Student: The target is a looped-hinge helix DNA binding domain of the AbrB family, from Mesotoga.

Target sequence: MSTRLLRPTERGQITIPKEARDKLKITPDSRFKVSVEGDKIIYQLVSPFDMIVKEFQKEAEARGYTKEELENELEKVRKKLFKEIYDESDD

Starting antibody Fv: VH: EVQLVQSGAEVKKPGASVKVSCKASGYNFSFYYMSWVRQAPGQRLEWMGYINSINGRTKYNEKFTGRVTITRDTSASTAYMELSSLRSEDTAVYYCARDAFPFGFLLGGAFAYWGQGTLVTVSS VL: DIQMTQSPSSLSASVGDRVTITCRASQDISNNLNWYQQKPGKAPKLLLYYASRLESGVPSRFSGSGSGTDYTLTISSLQPEDFATYFCQQSYSRRYTFGGGTKVEIK

The two are predicted to dock like this:
């Protein structure tokens, strides 16, 4: 991937280059952790596994499930996530 | 806030096709199955199929196999349902519906969020 | 497919009445039963899931019970806004099926 110069808008917006979006499989649902180190702004893509587990916990807690109830399901959730994201299955 | 906004009503002739869109917002679109459910006037709800938004895999109700195609565009957070070879019996309100939990964890098929519905009228 | 049979198909009741609607599945569905409310011209609204768990924001006058093949939705004190059609849906099989509905009319 070649080095590119990007120009921010007046509101500080920068478009992630298409090549980077394709390589990292970035979608509108993608999330980044942002930090500043010297003259660098670092955007780190959050793992989809961690994001999905967090979303699952949020929906379950909103509906009254306890953390203990969810812990009993976490191994099933992680196995199913791998299948849903990476494996092709006949369901 | 979760929203599912569907495309507008359609009038079709027998033999035509219709494609209904469902634009999602307020949640991580790729993390949830999207189902399509229809309701003919005065009739019960009928599940048509779903799509896995990450990998695009579908499951269809066999009643509609060969006529229904469910797709999605993850960059637009939009699901689509296309029904071909329309008949007058296909006159119905068509809904998109999202599961309560990501990937149907715990309770697959509990439809917590629904689009406003799209009326498709098939008349000669 | 799993057949879902609701009864009654319609009923009339007064504000304040206790209303009971039943749903029978053609096989054991192990509490994988959801209840919806639908008002004319509106999308369905999820009321209960997993037979008895109340969806967020749903009034506590709605309750569910049952197991195996036989399930019940109860409205403990009917309110004017509860005029609607209620239907069950099994989610035991990924071939989801819905009941025929129960229309609740308020006198």

Tutor: All structures and binding effects here are predicted, and none is measured.

Student: Numbering each chain sequentially, what does VH R57H+F101D do?

Tutor: VH Arg57 only grazes the target, while Phe101, in CDR-H3, packs against target Phe56, Glu59, Ala60, Arg63 and Tyr65. Predicted affinity falls, and no reliable pose emerges. Aspartate probably suits that partly hydrophobic patch poorly, though the histidine may also contribute.

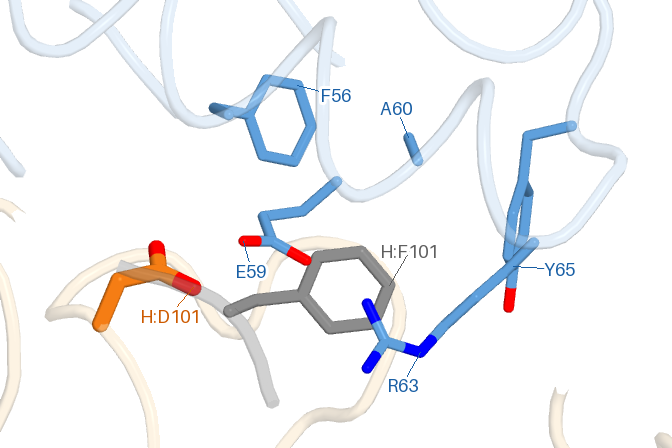
VH F101D laid onto the earlier pose by target Phe56, Glu59 and Tyr65, with the old side chain gray, the new orange and target residues blue. Each close-up shows one of several predicted models, with close polar atoms joined by dashes; some don't hold up in repeat predictions, and the text doesn't count them.

Student: What about VH F31S+L106Y?

Tutor: VH Phe31, in CDR-H1, rests on target Met51, Ile52 and Glu55, and Leu106, in CDR-H3, on target Phe56, Tyr65 and Glu73. Predicted affinity falls sharply, leaving the pose uncertain. Serine would give up much nonpolar contact, and tyrosine may crowd the leucine's site.

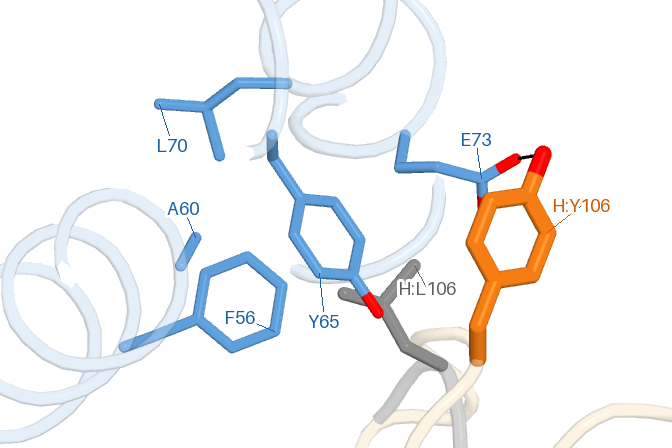
VH L106Y with target Phe56, Tyr65 and Glu73.

Student: And VH N52R+L106Y?

Tutor: Besides changing that leucine again, this replaces VH Asn52, which hydrogen-bonds from CDR-H2 to target Glu84. Predicted affinity falls, with no dependable pose. Arginine complements glutamate in charge but may be too long here. Both L106Y mutants lose ground, though neither isolates that replacement.

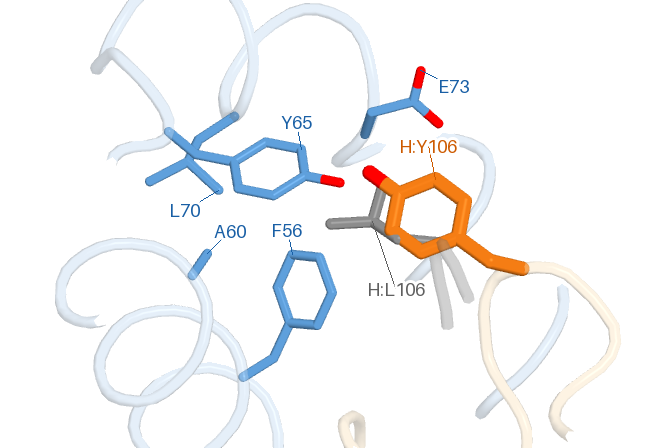
VH L106Y with target Phe56, Ala60, Tyr65 and Leu70.

Student: How does VH Y32I+R57G fare?

Tutor: VH Tyr32 hydrogen-bonds to target Glu55 and Glu59, while Arg57 is peripheral. The pair lowers predicted affinity, and its placement is unclear. Isoleucine's side chain cannot donate a hydrogen bond, which plausibly costs it both glutamates.

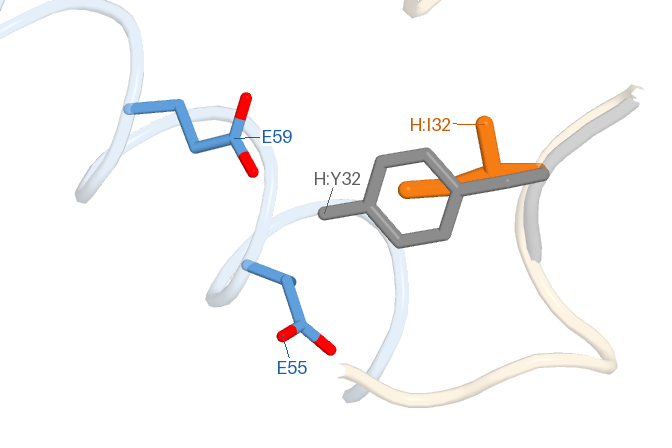
VH Y32I with target Glu55 and Glu59.

Student: What happens with VH A100L+F101L+F105Y, all in CDR-H3?

Tutor: VH Ala100 brushes target Glu59 and Arg63, Phe101 covers the patch around target Phe56 and Tyr65, and Phe105 lies against target Phe56, Val77, Lys80 and Leu81. Predicted affinity falls. Without a trustworthy pose, I can only suggest that these changes in shape and polarity disturb the loop's fit.

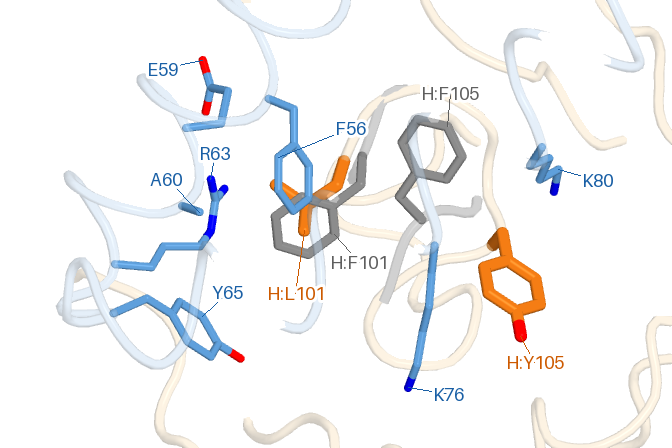
VH F101L+F105Y with target Phe56, Arg63, Tyr65 and Lys80.

Student: What of VH F103H with VL Y49R?

Tutor: VH Phe103 packs on target Ile52, Leu81 and Glu84, and its backbone bonds to target Lys80. VL Tyr49, in the framework, leans on target Arg63. There is a fall in predicted affinity and no convincing pose. Histidine may be too polar for its aliphatic neighbors, and the new arginine could repel the target's.

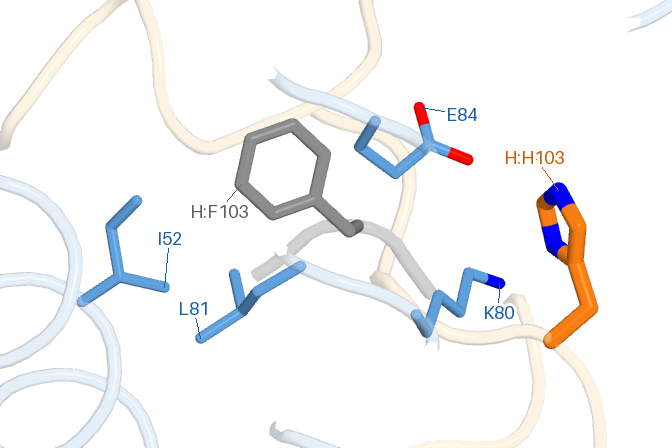
VH F103H laid onto the earlier pose by target Ile52, Lys80, Leu81 and Glu84.

Student: How about VH S30F+F101W?

Tutor: VH Ser30 bonds through its backbone to target Asp29, and Phe101 occupies the patch by target Phe56. Predicted affinity falls, and the binding mode is unresolved. Either larger side chain could be hard to accommodate. Aspartate, leucine and tryptophan at VH 101 all appear in weaker mutants, always alongside other replacements.

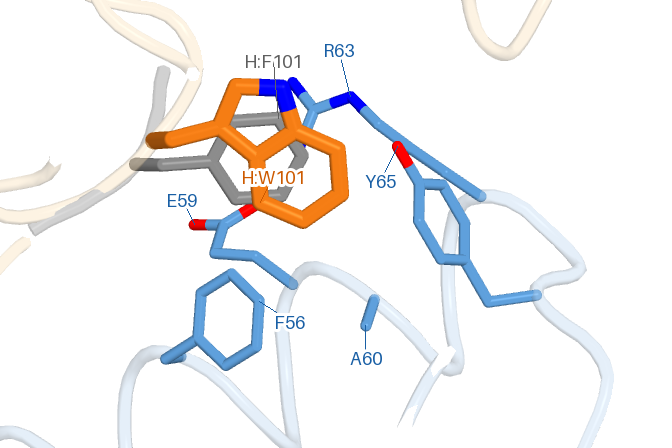
VH F101W with target Phe56, Glu59, Arg63 and Tyr65.

Student: And VH F31L+F103H?

Tutor: Both VH phenylalanines touch target Ile52, with Phe31 also reaching target Met51 and Phe103 target Leu81. Again predicted affinity falls, with no firm pose. A smaller side chain at one site and a more polar one at the other probably weaken this shared hydrophobic contact.

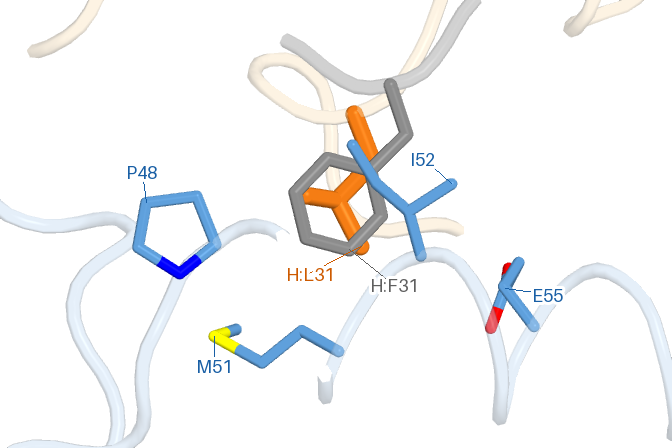
VH F31L with target Pro48, Met51, Ile52 and Glu55.

Student: What does VH N28D+Y113E do?

Tutor: VH Asn28 hydrogen-bonds to target Glu55, and Tyr113 just skims target Arg63. Predicted affinity falls and the pose is in doubt, so the starting design remains the running best. Aspartate beside a glutamate likely turns attraction into repulsion.

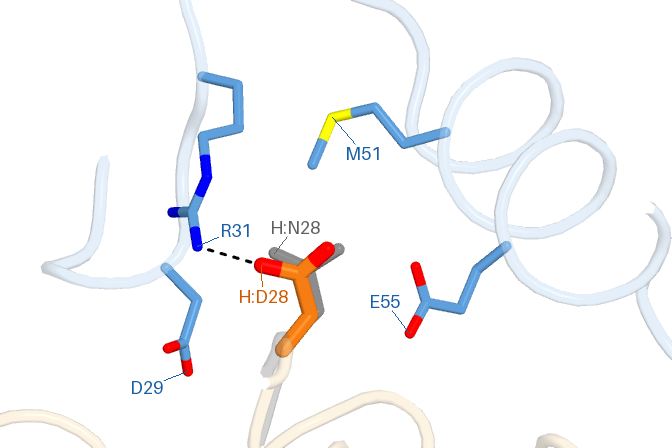
VH N28D with target Asp29, Arg31, Met51 and Glu55.

Student: What about VH N28S+I54F?

Tutor: That changes the same partner of target Glu55, plus VH Ile54, which packs from CDR-H2 on target Ile85. Predicted affinity rises, making this the running best. VH Ser28 bonds to target Glu55 through both side chain and backbone, and Phe54 keeps the contact with target Ile85. VL Tyr49 gains target Tyr65, while VH Phe101 loses target Arg63. A small neutral donor and a broader nonpolar surface could each help.

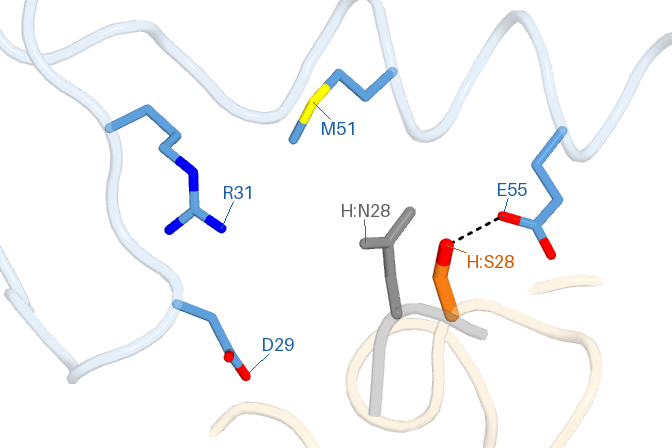
VH N28S with target Asp29, Arg31, Met51 and Glu55.

Student: From there, what does VH Y32I+Y33F do?

Tutor: VH Tyr32 bonds to target Glu55 and Glu59, and Tyr33 now bonds to target Lys80 and Glu84. Predicted affinity falls steeply, and no pose is secure. Both hydroxyls disappear, probably removing polar anchors on two target helices at once.

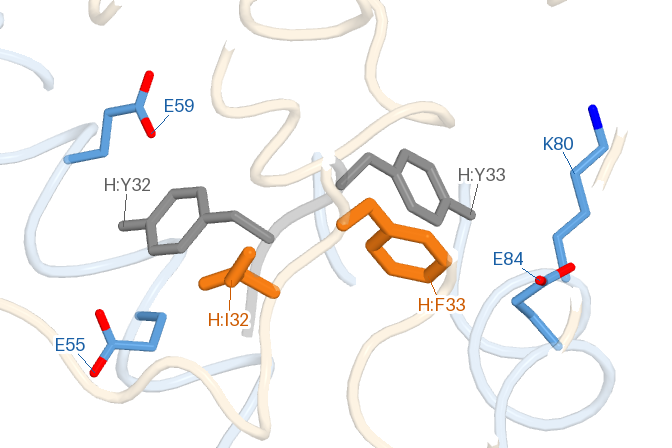
VH Y32I+Y33F with target Glu55, Glu59, Lys80 and Glu84.

Student: And VH F31W+F103L?

Tutor: VH Phe31 sits on target Met51, Ile52 and Glu55, and Phe103 on target Ile52, Leu81 and Glu84. Predicted affinity rises substantially, and this becomes the running best. VH Trp31 keeps the old contacts and adds target Asp29 and Pro48, while Leu103 retains only target Ile52. VH Ser30 and Tyr32 gain packing, though Ser28 loses a hydrogen bond to target Glu55. The broader indole is a plausible cause, but leucine's share cannot be separated.

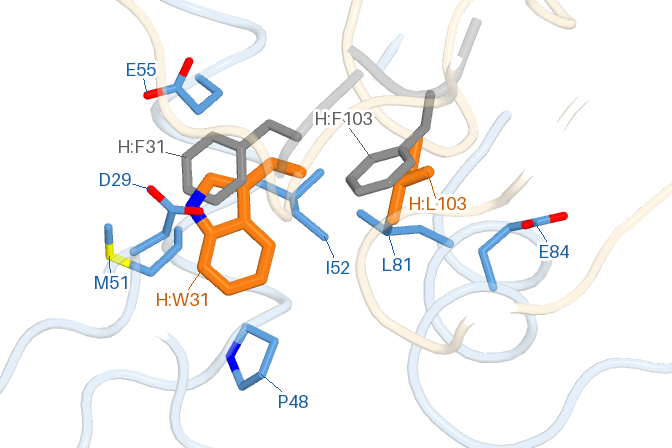
VH F31W+F103L with target Asp29, Pro48, Met51, Ile52 and Leu81.

Student: What comes of VH S30M+F105S?

Tutor: VH Ser30 now hydrogen-bonds to target Thr27 and Asp29, and Phe105 packs on target Phe56, Glu73, Leu74, Val77 and Leu81. Predicted affinity falls, so the running best stands. VH Met30 makes no stable contact, and its neighbors lose their hold on target Asp29. VH Ser105 still touches target Phe56 and bonds through its backbone to target Lys80. Loosening CDR-H1 from the target's loop may explain the fall, possibly with the lost ring contributing.

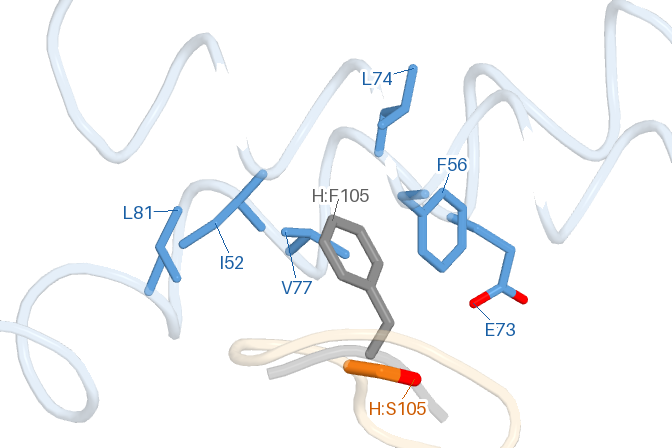
VH F105S with target Phe56, Leu74, Val77 and Leu81.

Student: How does VH G104E with VL R94Q fare?

Tutor: VH Gly104 lightly touches target Val77, Lys80 and Glu84. VL Arg94, in CDR-L3, forms a salt bridge with target Glu84 but lies near the like-charged target Lys80. The fall in predicted affinity is large, with no credible pose. Glutamine forfeits the bridge, while glutamate may crowd the loop and repel target Glu84.

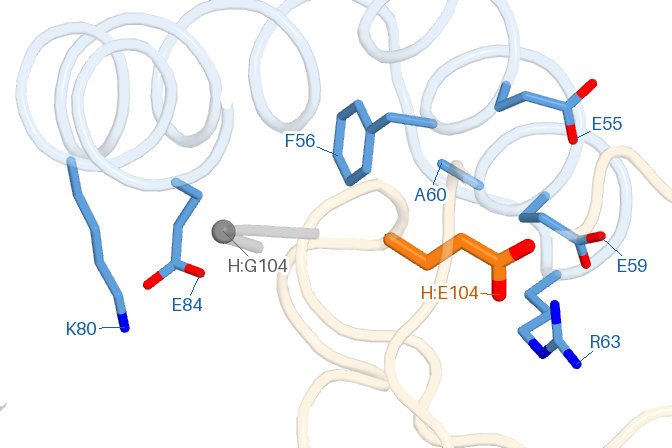
VH G104E laid onto the earlier pose, with target Phe56, Lys80 and Glu84.

Student: What about VH N55V+F105P with VL S56L?

Tutor: VH Asn55 bonds to target Glu88 and the backbone of target Glu84, Phe105 has the broad packing just described, and VL Ser56 grazes target Ala62. Predicted affinity rises, giving a new running best. VH Val55 packs on target Ile85, VL Leu56 packs on target Arg63, and VH Arg57 gains a salt bridge to target Glu84 and bonds to the target's backbone. VH Pro105 has no lasting contact, so the ring is dispensable in this combination. The gains elsewhere may outweigh its loss, or proline may favorably reshape the loop.

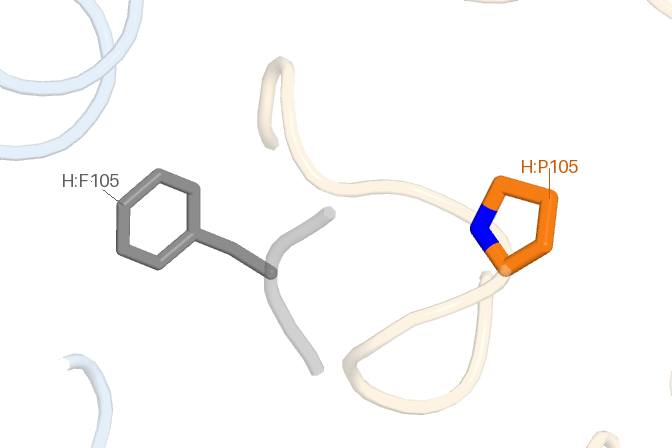
VH F105P, with the old binder laid onto the new pose and no target residue close enough to draw.

Student: And VH W31M+N52H?

Tutor: VH Trp31 spans target Asp29, Pro48, Met51, Ile52 and Glu55, and Asn52 bonds to target Glu84. Predicted affinity falls a long way. VH Met31 no longer reaches target Asp29 or Pro48, His52 loses the Glu84 bond, and VH Ser30 and Thr74 let go of target Thr27. Reduced coverage and the missing hydrogen bond probably both count.

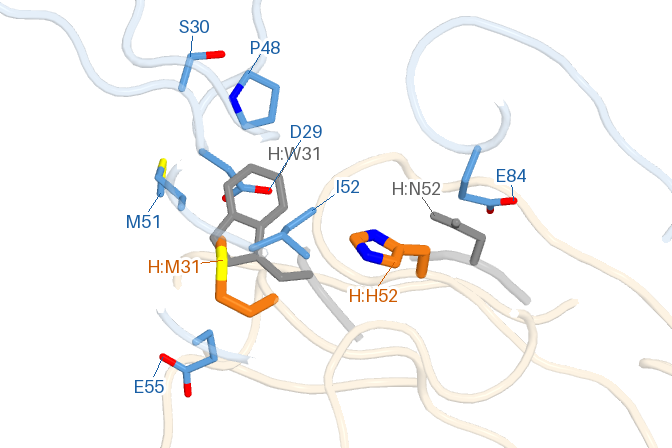
VH W31M+N52H with target Asp29, Pro48, Met51, Ile52 and Glu84.

Student: Which design is best overall?

Tutor: The one carrying VH N28S+F31W+I54F+N55V+F103L+F105P and VL S56L. Its predicted affinity is far above the start's, and its modelled interface is confident.

Final sequence: VH: EVQLVQSGAEVKKPGASVKVSCKASGYSFSWYYMSWVRQAPGQRLEWMGYINSFVGRTKYNEKFTGRVTITRDTSASTAYMELSSLRSEDTAVYYCARDAFPLGPLLGGAFAYWGQGTLVTVSS VL: DIQMTQSPSSLSASVGDRVTITCRASQDISNNLNWYQQKPGKAPKLLLYYASRLELGVPSRFSGSGSGTDYTLTISSLQPEDFATYFCQQSYSRRYTFGGGTKVEIK

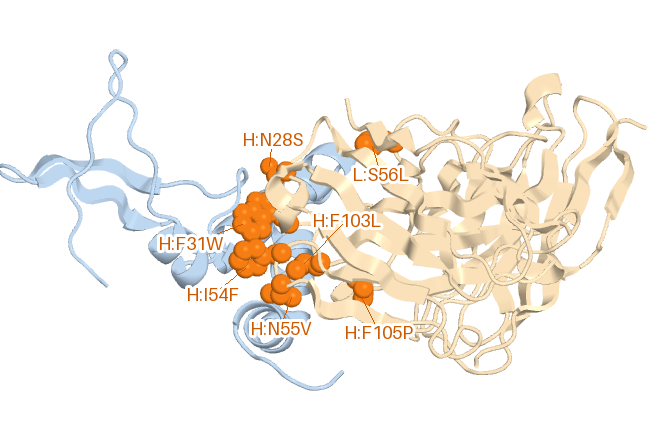
The final complex, with the target pale blue, the binder pale orange and side chains differing from the start as orange spheres.

Student: So what does this target want from a binder?

Tutor: The predictions favor nonpolar coverage of its helices, edged by polar anchors. That means tryptophan at VH 31 over target Pro48, Met51 and Ile52, phenylalanine at VH 101 against target Phe56 and Tyr65, and hydrophobic residues at VH 54 and 55 on target Ile85. Leucines at VH 103, 106 and 107 together cover target Ile52, Phe56, Val77 and Leu81.

The acidic residues call for hydrogen-bond donors and positive charges: VH Ser30 for target Asp29, VH Tyr32 and Arg98 for target Glu59, and VH Tyr33, Asn52 and Arg57 with VL Arg94 for target Glu84. Target Arg63 pairs with VL Glu55 and packs against VL Tyr49 and Leu56.

The predictions argue against shrinking VH 31, enlarging VH 30 or 52, stripping the tyrosine hydroxyls, putting histidine at VH 103 or tyrosine at VH 106, and adding acids near the target's glutamates. Every mutant combines replacements, so each of these preferences remains an inference.